A nanobody against a DUF4878 domain-containing protein

The nanobody covers a surface where helices meet strands and loops on a DUF4878 domain-containing protein from Solirubrobacterales. The helices offer aromatic and aliphatic side chains beside an arginine, while the strands mix serines and nonpolar residues with accessible backbone.

Target sequence: MTVRTRRLAALLAALSAFAAGCGGESDTDLVRDTVRSYGEASAKKDYQRICDDLVAKELLRSVEAVGLPCELAFKRGLQEVKNPRVEVGEVTVNKSKALVQVRSSAEGQPDSQDTLELTLEGGEWRISSLAKAQPQPPQPAAP

Starting nanobody: QVQLQESGGGLVQPGGSLRLSCAASGTFFFSPGMGWYRQAPGKERELVASIFGDGTTNYAESVEGRFTISRDNVKNTLYLQMNSLKPEDTAMYYCRDITNNSWGQGTQVTVSS

Numbering runs sequentially along each chain, without an antibody scheme. All structures and binding outcomes here are computed predictions, and none has been measured. Each trial makes substitutions in the parent sequence, the best nanobody so far, and is compared with it.

The first trial is T99L in CDR3, where threonine touches target L59 and L130 and hydrogen-bonds with S129 and L130. The modelled interaction gets stronger, and L99 joins the parent sequence. Leucine keeps the L59 contact and pairs its backbone with that of L130. A longer nonpolar side chain probably suits these leucine neighbours better than a hydroxyl does.

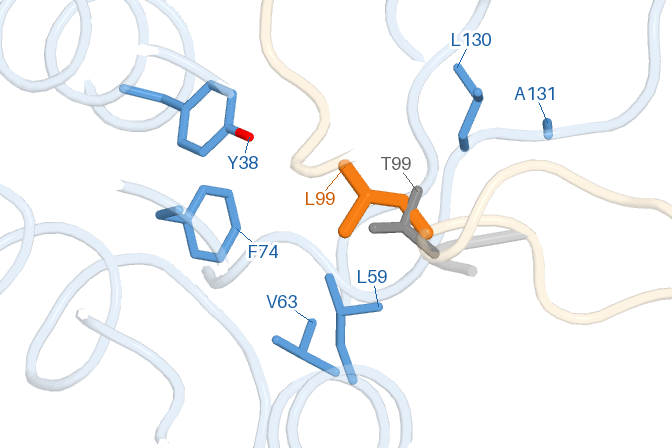
T99L near target L59 and L130, with the old side chain gray, the new one orange and target residues blue. Here and below, any dashes link polar atoms that lie close in one sampled model; a bond that most other predictions lack is treated as absent in the text.

F28L, F29M and P32R alter CDR1. F28 lies against target D114, L116 and L130, F29 against V81, S104 to A106 and Q109, and P32 against A73 and F74. The variant comes out far behind in the prediction. The binder repositions, leaving L28 without a lasting partner, while M29 meets target Y38, S104 and L116 and R32 hydrogen-bonds to Q109. Lost aromatic surface may contribute, though no substitution is isolated.

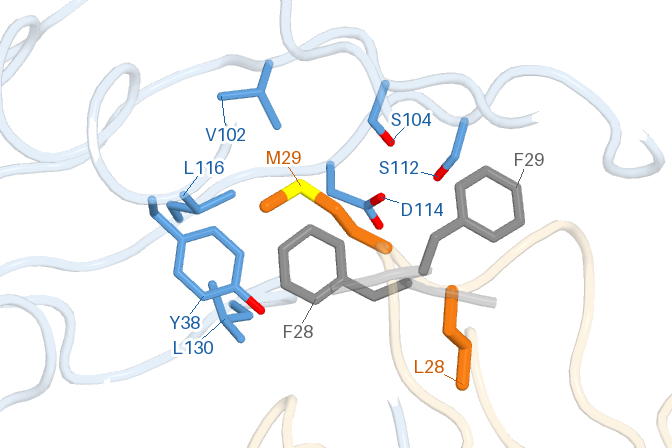
F28L and F29M near target Y38, S104, D114 and L116.

L99V shortens the leucine that touches target L59 and pairs with L130. This is expected to hurt badly. Valine contacts V63 instead, the backbone pairing disappears and the binder moves. Short and branched near the backbone, like threonine, it probably cannot reach L59 while keeping that pairing.

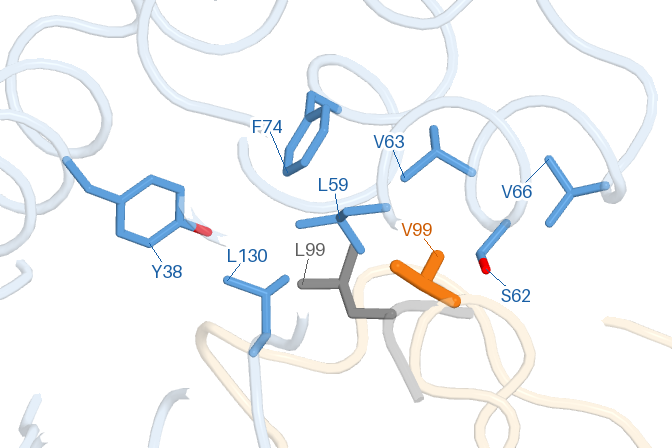
L99V among target L59, V63 and L130.

L99M gives the same position, beside target L59 and L130, an unbranched chain. The prediction is essentially unchanged, and leucine stays. Methionine preserves both interactions, suggesting that nonpolar reach matters more than exact shape.

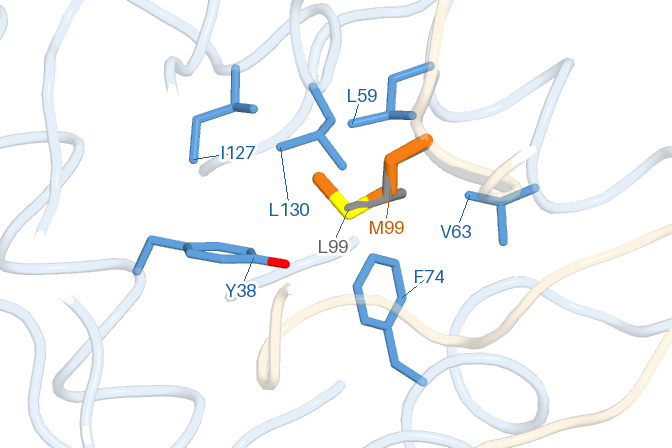
L99M near target L59, F74 and L130.

The next trial combines F28R, F30Y and T56D. F28 covers target D114, L116 and L130, and T56 grazes R76. F30 nestles among target Y38, S42, P84 to V86 and S104, with a backbone hydrogen bond to Y38. The modelled interaction gets much weaker. R28 turns to target P110 and S112, Y30 adds hydrogen bonds to the R85 and S105 backbones, and D56 forms a salt bridge with R76. These polar gains apparently cannot offset the rearrangement of CDR1.

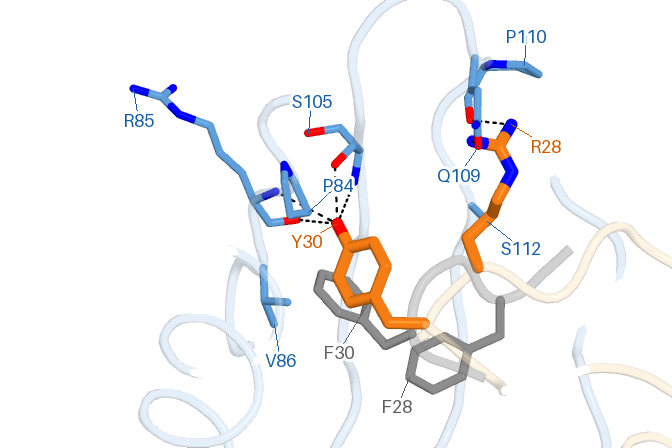
F28R and F30Y near target R85, S105, P110 and S112.

S31F enlarges a serine that only brushes target G77 and L78. A large loss is predicted. The ring reaches target F74, but binder F30 loses its hydrogen bond to Y38 and binder P32 leaves A73. The added bulk probably displaces its neighbours.

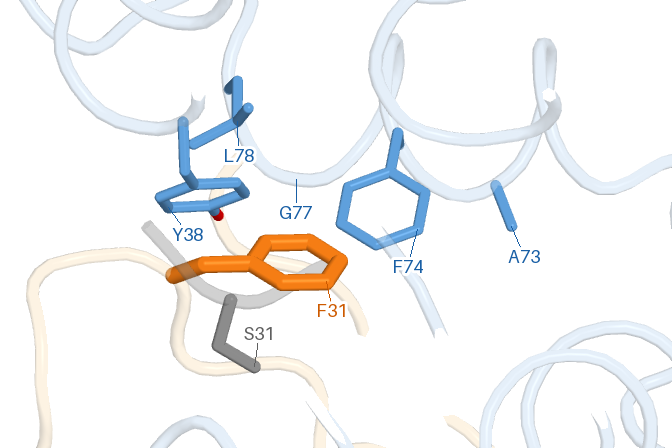
S31F near target F74, G77 and L78.

F30Y, F52W and G53P span CDR1 and CDR2. F30 occupies its site by target Y38, F52 touches V66, L68, A73 and R76, and G53 pairs its backbone with R76. Together they are expected to hurt greatly. The binder settles differently, with Y30 against target L78 and L130 and W52 off V66. Proline, which has no amide hydrogen, touches R76 and G77 without the pairing. Any of these changes could be responsible.

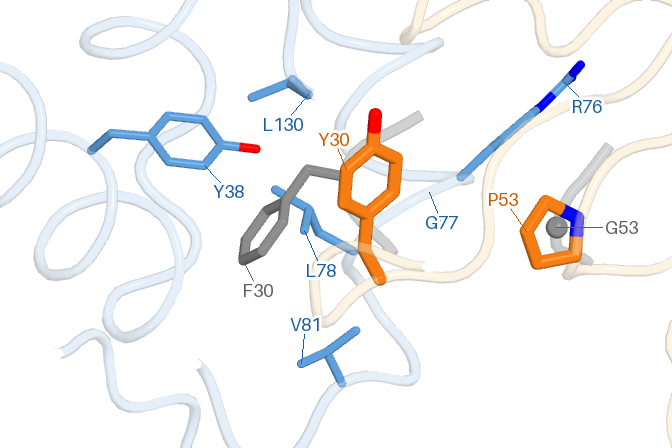
F30Y and G53P near target Y38, R76 and L78, with the parent overlaid on the variant.

P32F, N58D and L99V replace residues that respectively touch target A73 and F74, hydrogen-bond to the V66 backbone, and contact L59 and L130. This design falls far behind in the prediction. In an altered orientation, F32 spreads over target V63, A73, F74 and G77, D58 has no stable partner, and V99 again meets V63. Valine alone was costly, so the others cannot be judged.

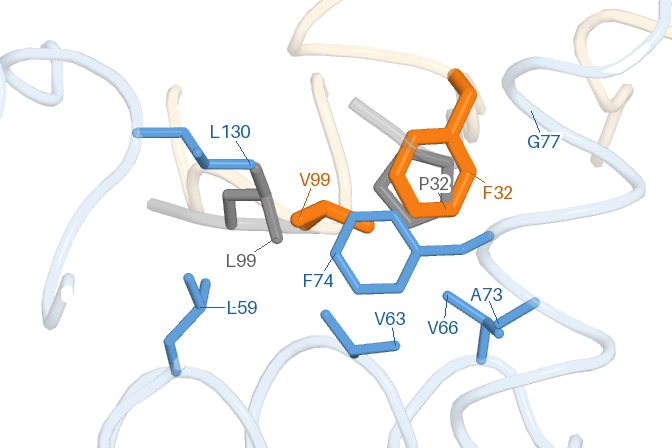
P32F and L99V near target V63, A73 and F74.

S31F, I98L and N100D change the serine near target G77 and L78, an isoleucine against V63 and V66, and an asparagine bonded to the L130 backbone. The modelled interaction weakens sharply. The binder shifts, F31 lands on target L130, L98 keeps only V66, and D100 loses the hydrogen bond. S31F could plausibly explain this by itself.

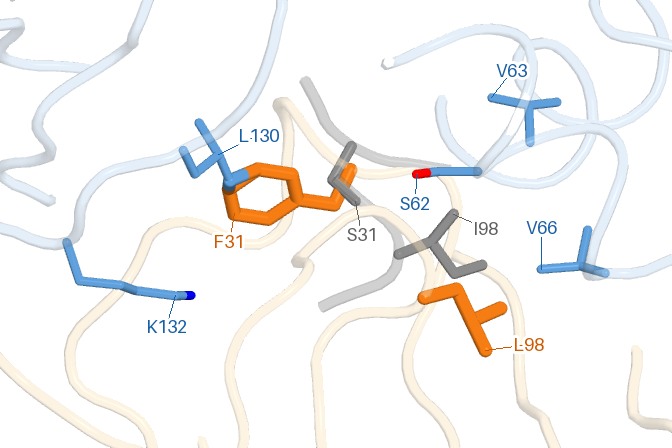
S31F and I98L near target V63, V66 and L130.

F29Y, G53T and D54S come next. F29 rests on the target around S104, G53 and D54 both pair with the R76 backbone, and D54 also touches E80 and hydrogen-bonds to Q79. The combination is expected to hurt. Y29 gains a hydrogen bond to the target's P110 backbone, but T53 merely touches G77 and S54 keeps only a bond to R76. A looser CDR2 grip is one possible cause.

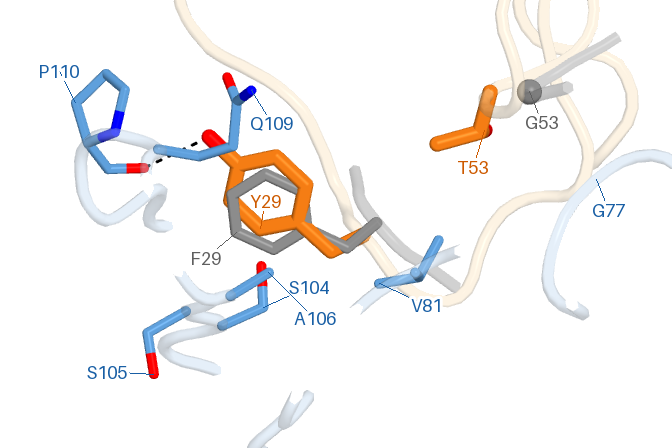
F29Y and G53T near target G77, S104 and P110.

F52N, L99D and N100S replace the ring between target V66 and R76, the leucine beside L59, and the asparagine bonded to L130. The variant comes out far behind, and the prediction yields no reliable arrangement from which to read contacts. Putting a charge among the target's leucines is a likely liability.

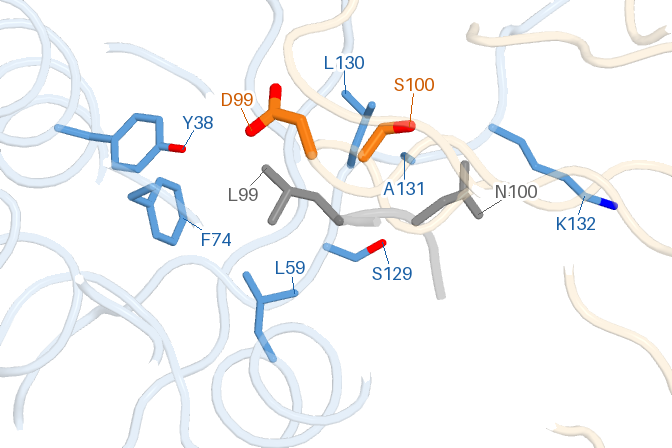
L99D and N100S overlaid on the parent complex near target L59, L130 and K132.

D54E lengthens the acidic residue that contacts target R76, Q79 and E80. The modelled interaction gets weaker. Glutamate keeps R76 and E80 but loses the Q79 hydrogen bond, perhaps because the extra carbon misplaces its carboxylate.

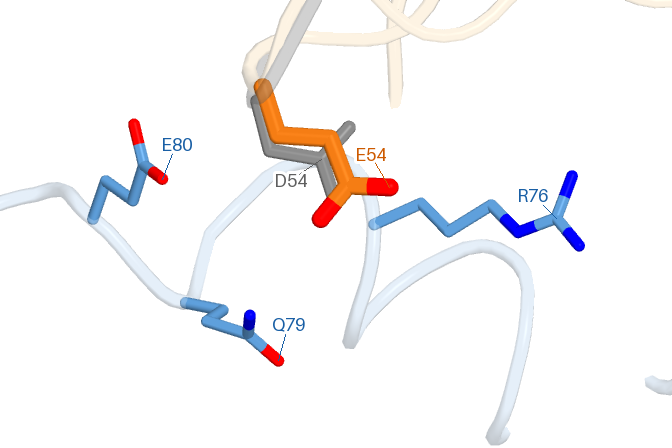
D54E beside target R76, Q79 and E80.

Another trial joins F29Q, F52L and N100M. F29 touches target V81, S104 to A106 and Q109, F52 spans V66, L68, A73 and R76, and N100 bonds to the L130 backbone. The variant comes out ahead in the prediction, and all three enter the parent sequence. Q29 keeps target S104 and S105 and hydrogen-bonds to the P110 backbone, L52 retains A73 and R76, and M100 lies along L130 and K132. Glutamine may suit the serine-rich patch, and methionine the nonpolar parts of leucine and lysine, but the credit cannot be divided. The gain comes even though binder G53 and D54 lose their bonds to R76 and Q79, respectively.

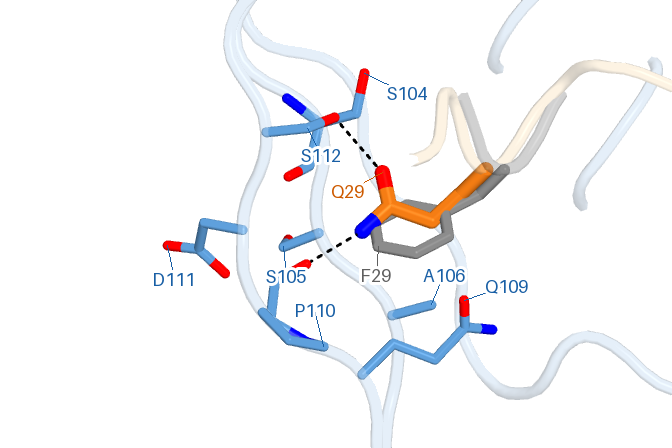
F29Q near target S104, S105 and P110.

Q29F, S31Y and M100N restore two starting residues and enlarge the serine near target G77 and L78. Q29 contacts target S104, S105 and P110, and M100 contacts L130 and K132. The set is expected to hurt severely. As the binder moves, F29 meets target V86 and S104, N100 meets A131, and Y31 makes only glancing contacts. Bulk at position 31 is again suspect, although the reversions may contribute.

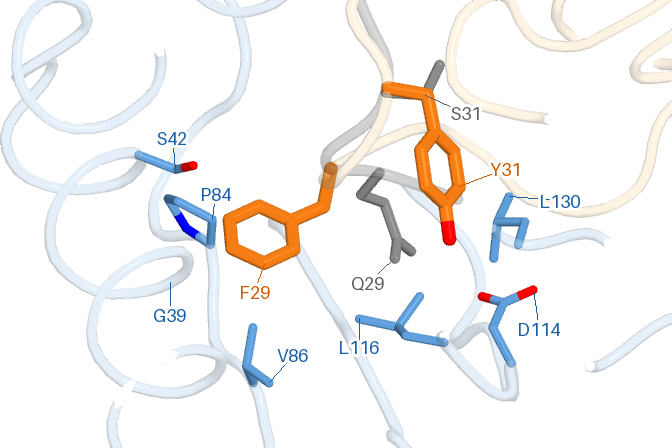
Q29F and S31Y near target V86, L116 and L130.

F30Y, P32V and G53I alter the ring beside target Y38, the proline against F74, and a glycine that now skims R76, G77 and E80. The modelled interaction becomes far weaker. Y30 stays in its site and bonds to the target's R85 backbone, V32 touches F74, G77 and L78, and I53 touches G77. Binder F28 loses contact with Y38, but the contacts offer no clear explanation for so large a drop.

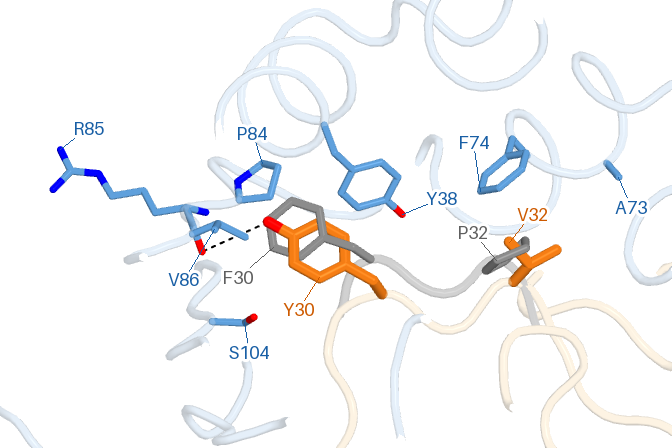
F30Y and P32V near target Y38, F74 and R85.

S31V, P32K and I98Y change residues lying by target G77 and L78, F74, and V66, respectively. The prediction puts this variant far behind and cannot place it with confidence. Three larger side chains, one charged, may crowd the target's helices.

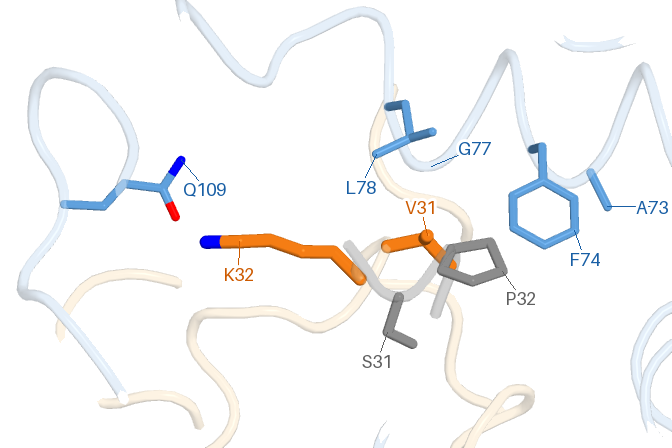
S31V and P32K near target F74, G77 and L78.

D97V replaces a CDR3 aspartate that touches target L130. It is expected to hurt considerably. Valine finds no persistent partner and the binder reorients. One lost contact hardly explains this, so aspartate may also help shape the loop.

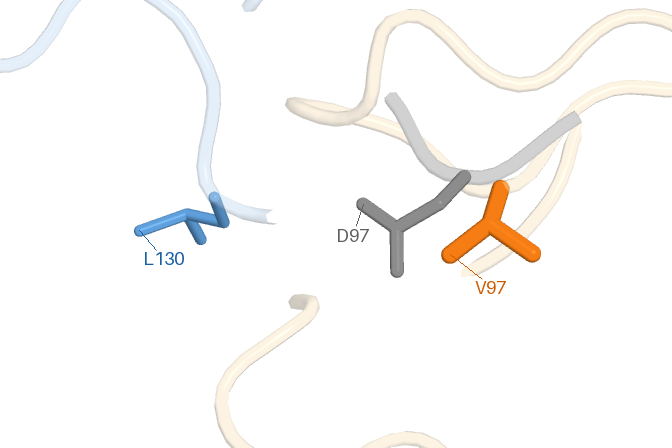
D97V beside target L130.

The best design carries T99L, F29Q, F52L and N100M. It comes out far ahead of the starting nanobody in the prediction, with a confidently modelled interface.

Final nanobody: QVQLQESGGGLVQPGGSLRLSCAASGTFQFSPGMGWYRQAPGKERELVASILGDGTTNYAESVEGRFTISRDNVKNTLYLQMNSLKPEDTAMYYCRDILMNSWGQGTQVTVSS

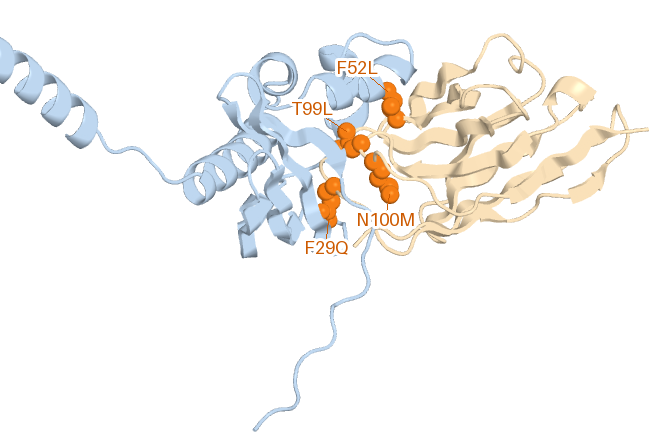
The final complex, with the target pale blue, the binder pale orange and side chains that differ from the start as orange spheres.

For this target, the predictions favor a long nonpolar side chain, leucine or methionine, at binder position 99, touching target L59 while its backbone pairs with L130. They also favor keeping phenylalanines at binder position 28, by target L116 and L130, and position 30, between Y38 and V86, although neither was changed alone. Binder Q29, L52 and M100 are favored as a set, supplying a polar group near target P110 and aliphatic chains against A73, R76, L130 and K132. Binder P32 covers target F74, I98 covers V66, and aspartate is preferred at positions 54 and 97.

The clearest things to avoid, by these predictions, are a bulky ring at binder position 31, valine at 97 or 99, and glutamate at 54. Every combination that replaces binder F28, F30, P32 or G53 also falls behind, even when it adds a hydrogen bond or salt bridge.